A phenylalanine, with an arginine right beside it, stands out on a mostly helical surface of the target, an SCP2 domain-containing protein from Aeribacillus. An 87-residue minibinder meets this surface with its first and third helices. All structures and effects described here come from computer prediction rather than measurement.

Target sequence: MFDFLLEKANDHHFLKPLFPARPMFIAFEFGQSIYCYQLDLEGLRRVDGNIESIDVKIIGNEEQMEELITGQLKLQQLMKLKAVKVEGRFRDILRLESVLSLLA

Starting binder: SKEEEELEVLKEFKKILDTKKEVAKMIEKGKYSKKARKLLYKAIRLALKFAKKGVEDAYDFSKLLIKAILNFIKSKGFDVSEIEKLV

Here is the predicted structure of the unmutated complex.
């Protein structure tokens, strides 16, 4: 599901100015599963789910996560529909939306 | 509410993301046209609205996006000096 996102994010050189200097940790949570990612100047990669500090967490179901990752629905649309819950600083949510939107 | 305000900011911020995509397509075809420059001016105007409203995170990221677009245009050999002064 998310491996496609990683490959695209790392291939887009003009996205790098949006990448944070300090690592940003992102979690996607659905059901009993949690998938964690690290975004920094070197790109986006999957990390262990034991990360204690998550900057942005997106909570929803598997279908909503797939819609988000494939670009079928944008993060703003899913939040407006109350289809996902997003926890994090607005600055980090903007960054994530930018990455997801530009890759889809 | 705060959530509704944040959603509206995200909606407006997306317009700058769409501008980057459209301008990048034009530049890939070798076209730094009047239309591309008009789109960049609109994006800059929108970014300044975020500053006036005190939405500094959206302003900061809008500037980063616009600078990234300009660097891409410059990397293809086009002169962006006129617009670069505004960012």
């Amino acid at each position: 599901m998310f491996d496609f996102l990683l490959e695209k994010a790392n291939d887009h050189h003009f996205l790098k100015p949006l990448f944070p200097a300090r690592p940003m940790f992102i979690a996607f949570e659905f059901g009993q599963s949690i998938y964690c990612y690290q975004l920094d100047l070197e790109g986006l990669r999957r990390v262990d789910g034991n990360i204690e500090s998550i900057d942005v967490k997106i909570i929803g179901n598997e279908e909503q996560m797939e819609e988000l990752i494939t670009g079928q629905l944008k993060l703003q649309q899913l939040m407006k529909l109350k289809a996902v819950k997003v926890e994090g600083r607005f600055r980090d949510i903007l960054r994530l939306e930018s990455v997801l939107s530009l890759l889809a | 509410s705060k959530e509704e305000e944040e959603l509206e900011v995200l909606k407006e911020f997306k317009k700058i993301l769409d501008t980057k995509k459209e301008v990048a397509k034009m530049i890939e075809k070798g076209k730094y046209s009047k239309k591309a420059r008009k789109l960049l001016y609109k994006a800059i105007r929108l970014a300044l609205k975020f500053a006036k409203k005190g939405v500094e995170d959206a302003y900061d990221f809008s500037k980063l996006l616009i600078k990234a677009i300009l660097n891409f245009i410059k990397s293809k050999g086009f002169d962006v000096s006129e617009i670069e002064k505004l960012v």

Every swap is in the binder. Each variant is built from and compared with the current lead, which at first is the starting design.

## Variant 1: F13L + F61M

Q: Binder Phe13, on helix 1, touches target Leu94, while binder Phe61, on helix 3, meets target Arg91, Leu94 and Arg95. Is the F13L + F61M variant predicted to bind more tightly than the starting design?

A: Yes, far more tightly in the prediction, and it becomes the current lead. Leu13 only grazes target Leu94 and Ser98, and Met61 keeps target Leu94 and Arg95. The binder also gains contacts with target Pro17, Leu18 and Ser101. Replacing two rigid rings may let the helices settle better, though neither swap can be credited alone.

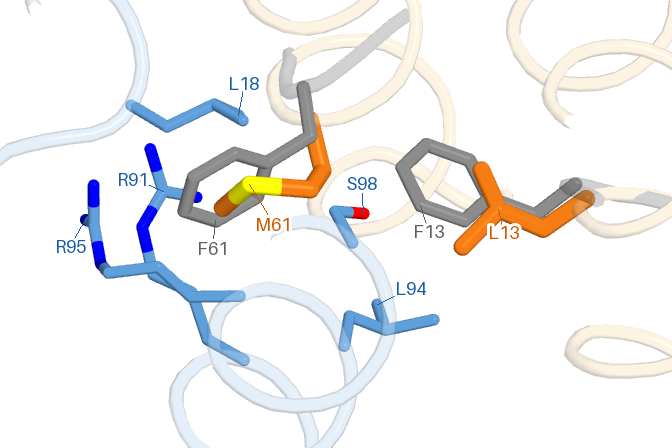
F13L + F61M near target Arg91, Leu94, Arg95 and Ser98, with old side chains gray, new ones orange and target residues blue. Each close-up shows one of several predicted models, with close polar atoms joined by dashes; the text follows the consensus of the predictions, so the two can differ.

## Variant 2: K20L + N71A

Q: Binder Lys20, on helix 1, lies against target Phe14 and Leu102, and binder Asn71, on helix 3, also touches that Phe14. Would K20L + N71A change predicted binding?

A: Yes, it is predicted to weaken, so the current lead stays. Neither new side chain keeps a steady hold on the target. Less cover for target Phe14 may contribute, but the cost cannot be assigned to one swap.

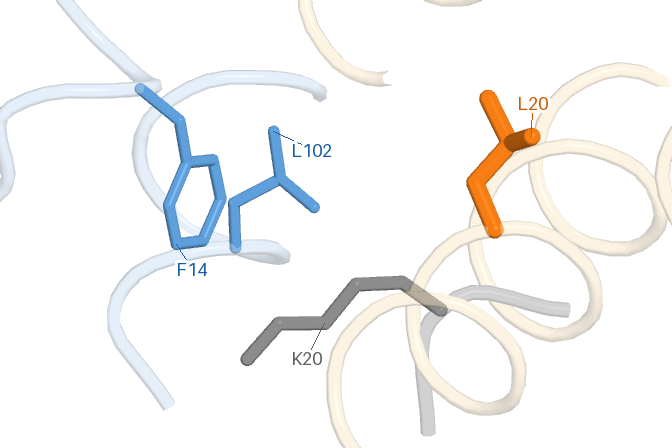
K20L beside target Phe14 and Leu102.

## Variant 3: L10E + F72K

Q: Binder Leu10, on helix 1, nestles among target Gln76, Met79, Phe90, Leu94 and Glu97. Binder Phe72, on helix 3, touches target Phe14. Up, down or flat: predicted binding after L10E + F72K?

A: Far down in the prediction, and both swaps are dropped. The binder can no longer be placed reliably, so its new contacts are unknown. A plausible cause is the glutamate, which would bring negative charge into a largely nonpolar pocket beside target Glu97.

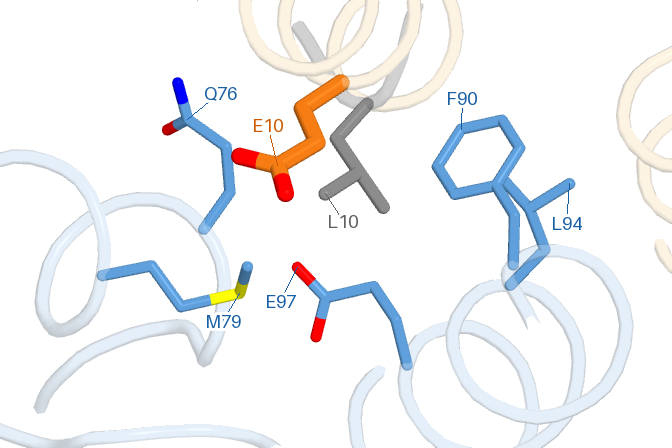
L10E laid onto the earlier design's pose, among target Gln76, Met79, Phe90, Leu94 and Glu97.

## Variant 4: F72W

Q: Binder Phe72 rests against target Phe14. Is the F72W variant expected to bind more tightly than the current lead?

A: No, it is expected to bind about as tightly, and Phe72 stays. Tryptophan meets the same target residue and finds no further partner, so its larger ring seems to add little.

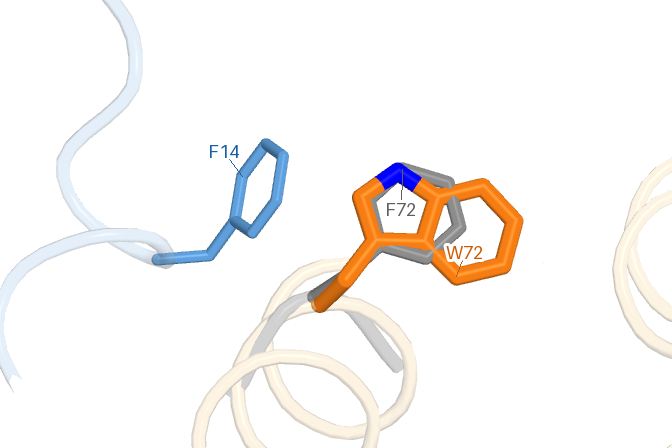
F72W next to target Phe14.

## Variant 5: K14G + K20L

Q: On helix 1, binder Lys14 has no lasting target contact, while binder Lys20 touches target Phe14 and Leu102. Would K14G + K20L alter modelled binding?

A: Yes, it is modelled as stronger, and this variant becomes the current lead. Gly14 just brushes target Lys74, and Leu20 has no steady partner. Binder Asp18 gains a salt bridge to target Lys74, and binder Leu10 reaches target Ile93. Removing positive charge near that target lysine may help the bridge form, though neither swap is tested alone.

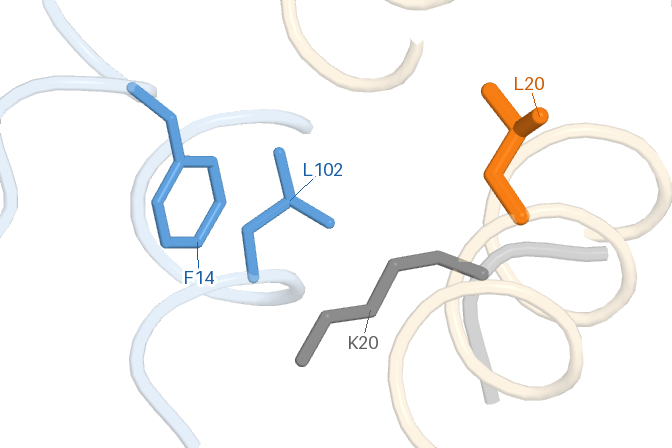
K20L with target Phe14 and Leu102.

## Variant 6: K21T + A68L

Q: Binder Lys21, on helix 1, hydrogen-bonds to the backbone of target Ser101 and touches target Leu102. Binder Ala68, on helix 3, meets target Pro17. Does computed binding go up, down or stay flat after K21T + A68L?

A: It is computed to go down, so the pair is set aside. Leu68 spreads over target Phe14, Pro17 and Leu18, but Thr21 loses the hydrogen bond and hardly reaches target Leu102. The salt bridge from binder Glu3 to target Lys82 also goes. These losses may outweigh the added packing.

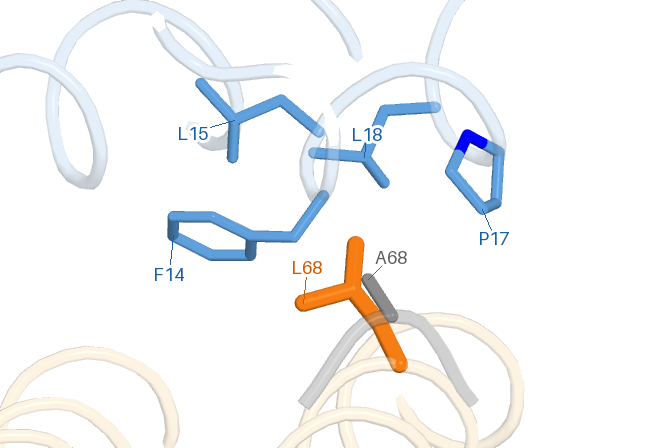
A68L among target Phe14, Leu15, Pro17 and Leu18.

## Variant 7: M61I

Q: Binder Met61 lies along target Leu94, Arg95 and Ser98. Is the M61I variant predicted to bind more tightly than the current lead?

A: No, predicted binding is about the same, and Met61 stays. Ile61 keeps target Leu94 and Arg95 while giving up Ser98. Either medium-sized nonpolar side chain appears to fill this space adequately.

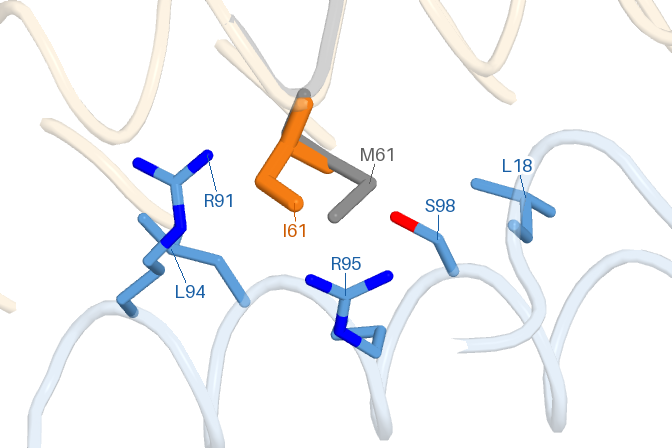
M61I near target Leu94, Arg95 and Ser98.

## Variant 8: L13F + D18S

Q: On helix 1, binder Leu13 touches target Leu94, and binder Asp18 pairs with target Lys74. Would L13F + D18S make any difference to predicted binding?

A: Yes, the prediction is weaker, and neither swap is kept. Phe13 still meets target Leu94, while Ser18 offers target Lys74 a hydrogen bond in place of the salt bridge. Binder Leu10 loses target Leu94 and Glu97. The lost charge pair, the bulkier ring or both could be responsible.

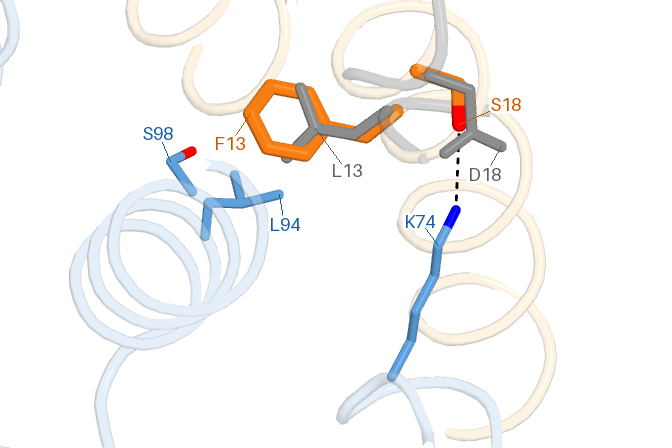
L13F + D18S with target Lys74, Leu94 and Ser98.

## Variant 9: L10E + L17I

Q: Binder Leu10 contacts target Gln76, Met79, Phe90, Ile93, Leu94 and Glu97. Further along helix 1, binder Leu17 covers target Ser98, Ser101 and Leu102. Up, down or flat: modelled binding after L10E + L17I?

A: Down in the model, so the current lead holds. Ile17 keeps the same partners, but Glu10 loses target Ile93 and Leu94 and sits near the like charge of target Glu97. That makes the glutamate the likelier cause.

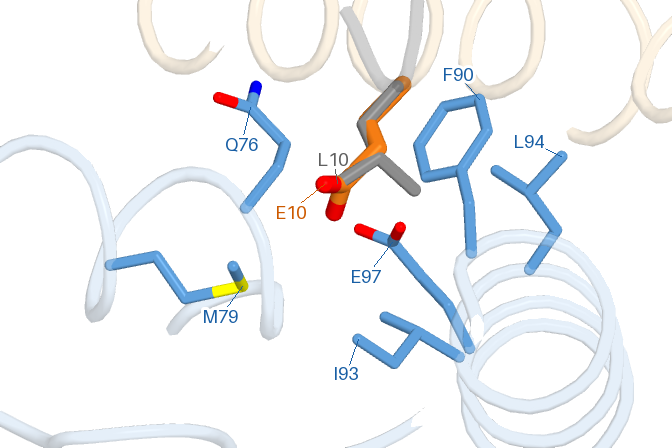
L10E among target Met79, Phe90, Ile93, Leu94 and Glu97.

## Variant 10: L7A + L10E

Q: Binder Leu7, on helix 1, leans on target Met79 and Lys80, one turn from where binder Leu10 sits between target Met79 and Leu94. Is the L7A + L10E variant expected to bind more tightly than the current lead?

A: No, it is expected to bind far less tightly and is dropped. Ala7 only skims target Gln76. Glu10 retains just target Gln76 and Phe90, again near the negative Glu97. Neither position now covers target Met79, suggesting that the two leucines work as one nonpolar patch.

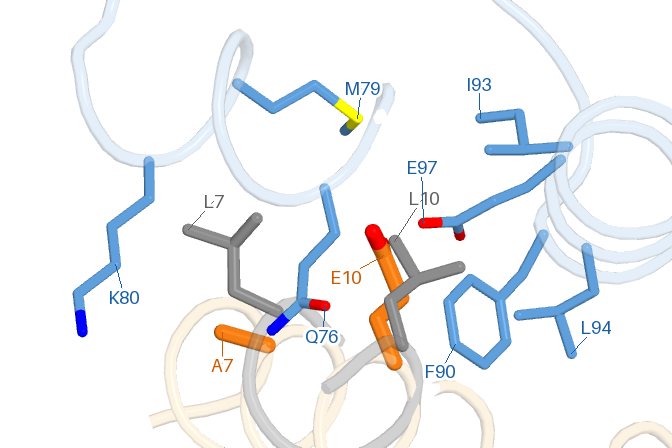
L7A + L10E near target Gln76, Met79, Lys80, Phe90 and Glu97.

## Variant 11: E6Q

Q: Binder Glu6, on helix 1, lies against target Phe90. Would E6Q change computed binding?

A: No, it is computed to be essentially unchanged, and Glu6 stays. Gln6 touches the same ring. The contact probably depends on the shape the two side chains share more than on charge.

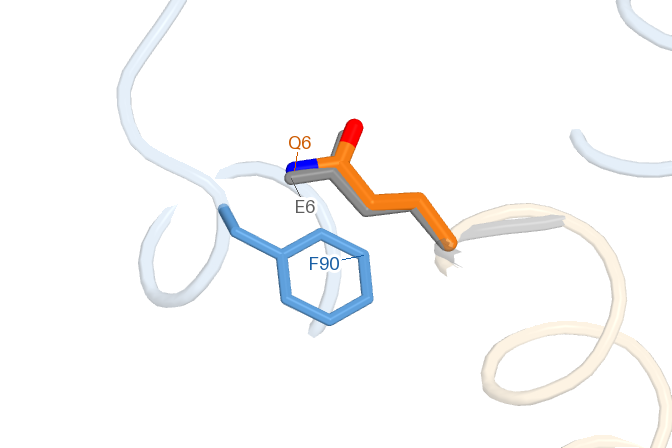
E6Q beside target Phe90.

## Variant 12: M61Y + I69W

Q: On helix 3, binder Met61 contacts target Leu94, Arg95 and Ser98, and binder Ile69 touches target Phe14. Is predicted binding up, down or flat after M61Y + I69W?

A: It is predicted to be down, leaving the current lead in place. Trp69 reaches target Phe14, Leu15 and Leu102, but Tyr61 loses target Leu94. An aromatic ring may fit poorly at binder position 61, in keeping with variant 1, although the tryptophan could share the blame.

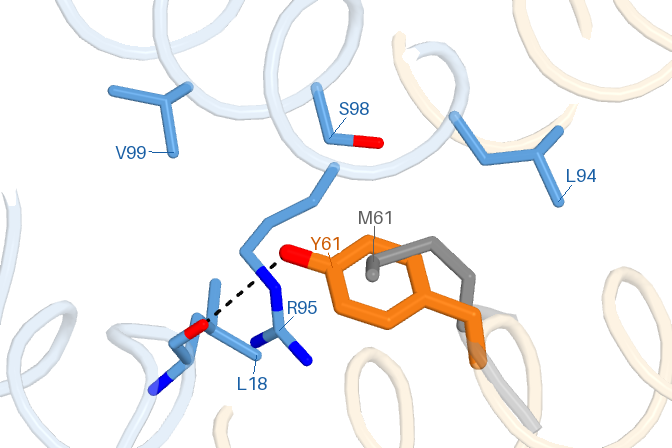
M61Y near target Leu18, Leu94, Arg95 and Ser98.

## Variant 13: L13M + D18T

Q: Binder Leu13 meets target Leu94, and binder Asp18 forms its salt bridge with target Lys74. Is the L13M + D18T variant modelled as binding more tightly than the current lead?

A: No, less tightly in the model, so it is not kept. Met13 preserves the contact with target Leu94, and Thr18 hydrogen-bonds to target Lys74. As in variant 8, a neutral hydroxyl may be a poor substitute for the negative charge, though binder position 13 changes both times.

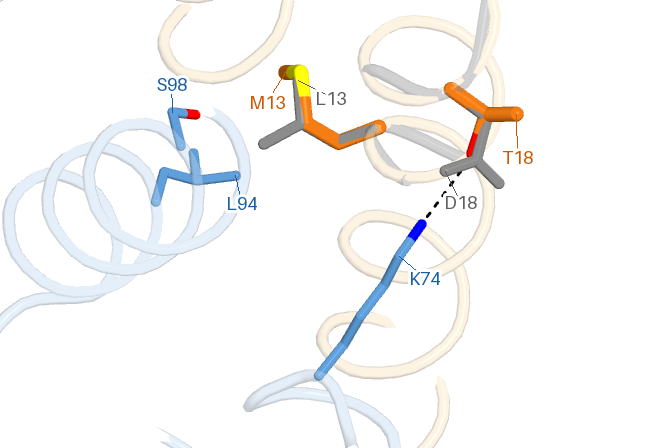
L13M + D18T beside target Lys74, Leu94 and Ser98.

## Variant 14: A68V + F72Y

Q: Binder Ala68 touches target Pro17, and binder Phe72 touches target Phe14. Would A68V + F72Y shift predicted binding?

A: No, the prediction is much the same, and the current lead stays. Val68 spans target Phe14, Pro17 and Leu18, and Tyr72 keeps the ring contact. Contacts with target Lys82 and Ser98 are lost elsewhere, perhaps offsetting the extra packing.

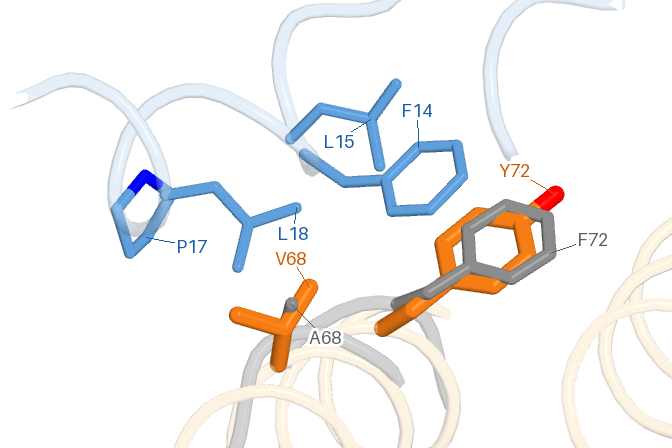
A68V + F72Y with target Phe14, Leu15, Pro17 and Leu18.

## Variant 15: L17N + A68Q

Q: Binder Leu17 lies over target Ser98, Ser101 and Leu102, and binder Ala68 meets target Pro17. Up, down or flat: expected binding after L17N + A68Q?

A: About flat in the prediction, so neither swap carries forward. Asn17 loses target Leu102 but keeps both serines, hydrogen-bonding to Ser98. Gln68 touches target Phe14, Pro17 and Leu18 and bonds to the backbone of that Phe14. The new hydrogen bonds may compensate for the lost nonpolar contact.

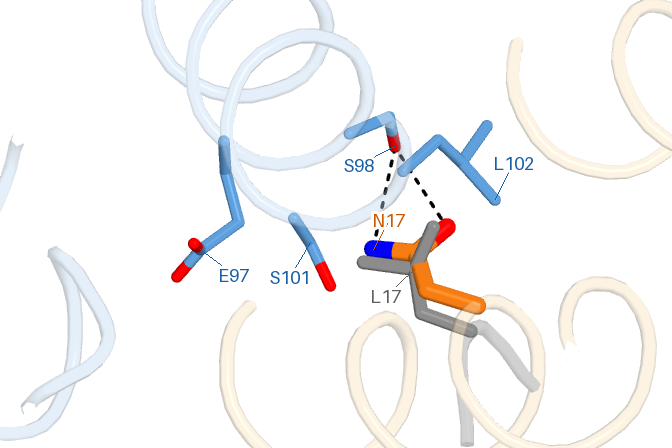
L17N near target Glu97, Ser98, Ser101 and Leu102.

## Variant 16: L10E + F72K

Q: Binder Leu10 fills the pocket around target Phe90, Ile93 and Leu94, and binder Phe72 meets target Phe14. Is the L10E + F72K variant, now built on the current lead, predicted to bind more tightly than that lead?

A: No, it is predicted to bind less tightly and is dropped. This time the binder can be placed. Lys72 still touches target Phe14, while Glu10 loses target Ile93 and lies close to target Glu97. Charge repulsion and the cost of burying an acid are again likely reasons.

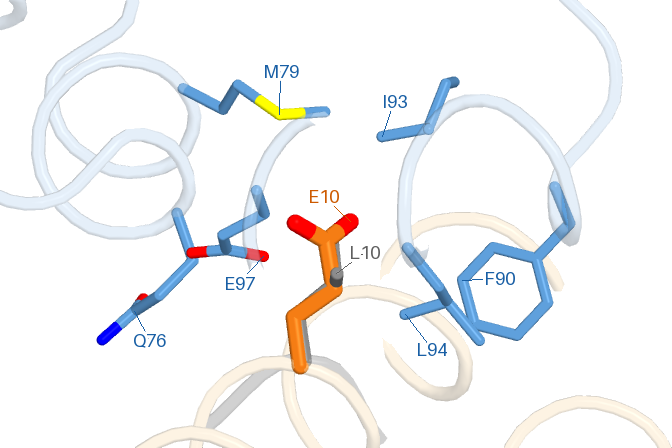
L10E with target Gln76, Met79, Phe90, Ile93, Leu94 and Glu97.

## Variant 17: L65S

Q: Binder Leu65, on helix 3, sits against target Leu18 and Ser98. Would L65S leave modelled binding any different?

A: Yes, it is modelled as stronger, and this variant becomes the current lead. Ser65 makes only glancing contact with target Leu18, Ser98 and Leu102. However, binder Leu64 now meets target Pro17 and Leu18, and binder Lys67 reaches that proline too. The smaller side chain may let helix 3 seat better, even though binder Lys21 loses its hydrogen bond.

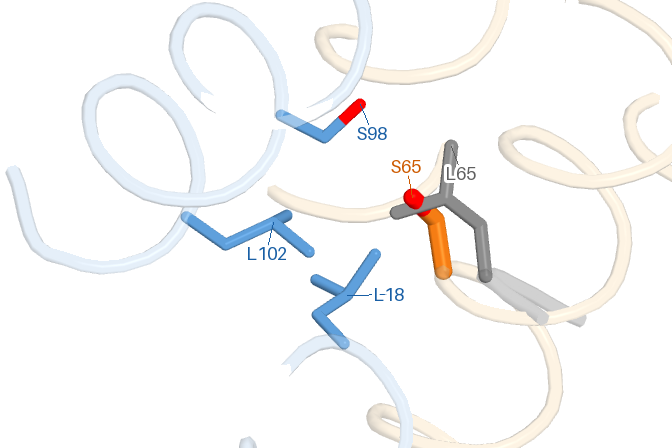
L65S among target Leu18, Ser98 and Leu102.

## Variant 18: L13Q

Q: Binder Leu13 rests on target Leu94. Is computed binding up, down or flat after L13Q?

A: It is computed to be about flat, and Leu13 stays. Gln13 still touches target Leu94 and hydrogen-bonds to its backbone and to target Ser98. Those bonds may roughly repay the cost of taking an amide out of water.

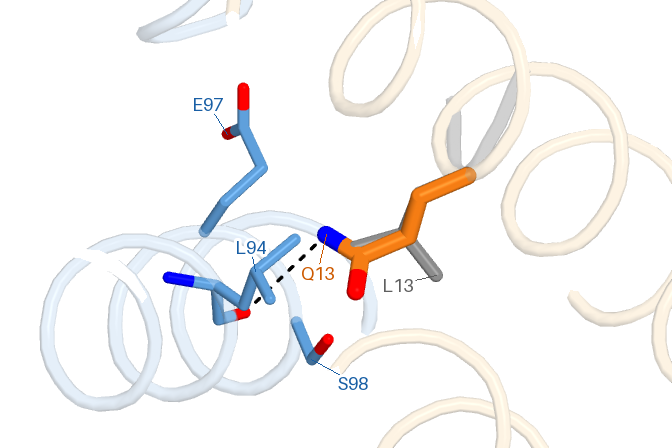
L13Q beside target Leu94, Glu97 and Ser98.

## Variant 19: G14Q + L17Q

Q: Binder Gly14 lightly brushes target Lys74, and binder Leu17 covers target Glu97, Ser98, Ser101 and Leu102. Is the G14Q + L17Q variant predicted to bind more tightly than the current lead?

A: No, less tightly by prediction, so both swaps are dropped. Gln14 lies against target Lys74, whose salt bridge with binder Asp18 disappears. Gln17 hydrogen-bonds to target Ser98 but loses target Glu97 and Leu102. Disruption of the bridge, reduced packing or both may explain the decline.

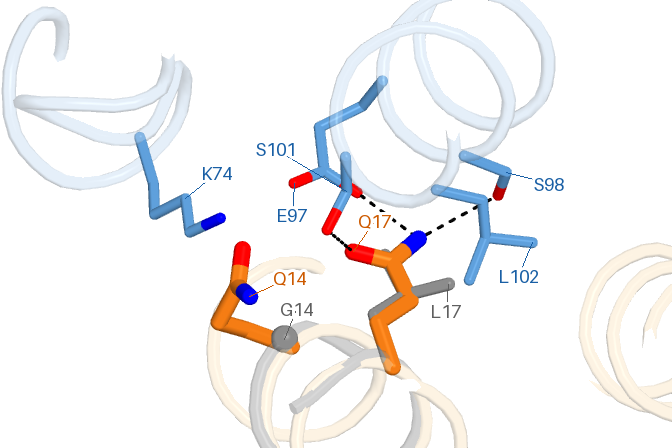
G14Q + L17Q near target Lys74, Glu97, Ser98, Ser101 and Leu102.

## What this target wants

The best design overall is variant 17, which carries F13L + K14G + K20L + F61M + L65S and is predicted to bind far better than the start.

Final binder: SKEEEELEVLKELGKILDTLKEVAKMIEKGKYSKKARKLLYKAIRLALKFAKKGVEDAYDMSKLSIKAILNFIKSKGFDVSEIEKLV

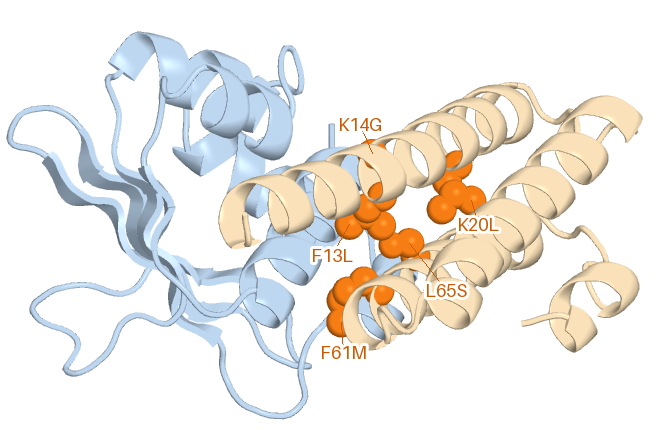
The whole final complex, with the target pale blue, the binder pale orange and side chains that differ from the start as orange spheres.

On binder helix 1, the predictions favor Leu10 in the pocket lined by target Met79, Phe90, Ile93 and Leu94, supported by binder Leu7. They also favor binder Asp18 paired with target Lys74, with glycine at binder position 14 apparently leaving room for it. Leucine suits binder positions 13 and 17, though an amide that bonds to target Ser98 is sometimes tolerated.

On helix 3, the predictions favor methionine or isoleucine at binder position 61, against target Leu94 and Arg95, and a small serine over leucine at 65. In the best design, binder Asp57 and Asp60 pair with target Arg91, while binder Leu64, Lys67, Ala68, Asn71 and Phe72 cover the patch around target Phe14 and Pro17. Other aromatic rings serve about equally at binder position 72.

The predictions argue most consistently against glutamate at binder position 10, and also against losing the salt bridge to target Lys74 or placing aromatic rings at binder positions 13 and 61. All these warnings rest on paired swaps. Extra bulk facing target Phe14 brings no predicted gain, even where it adds contacts.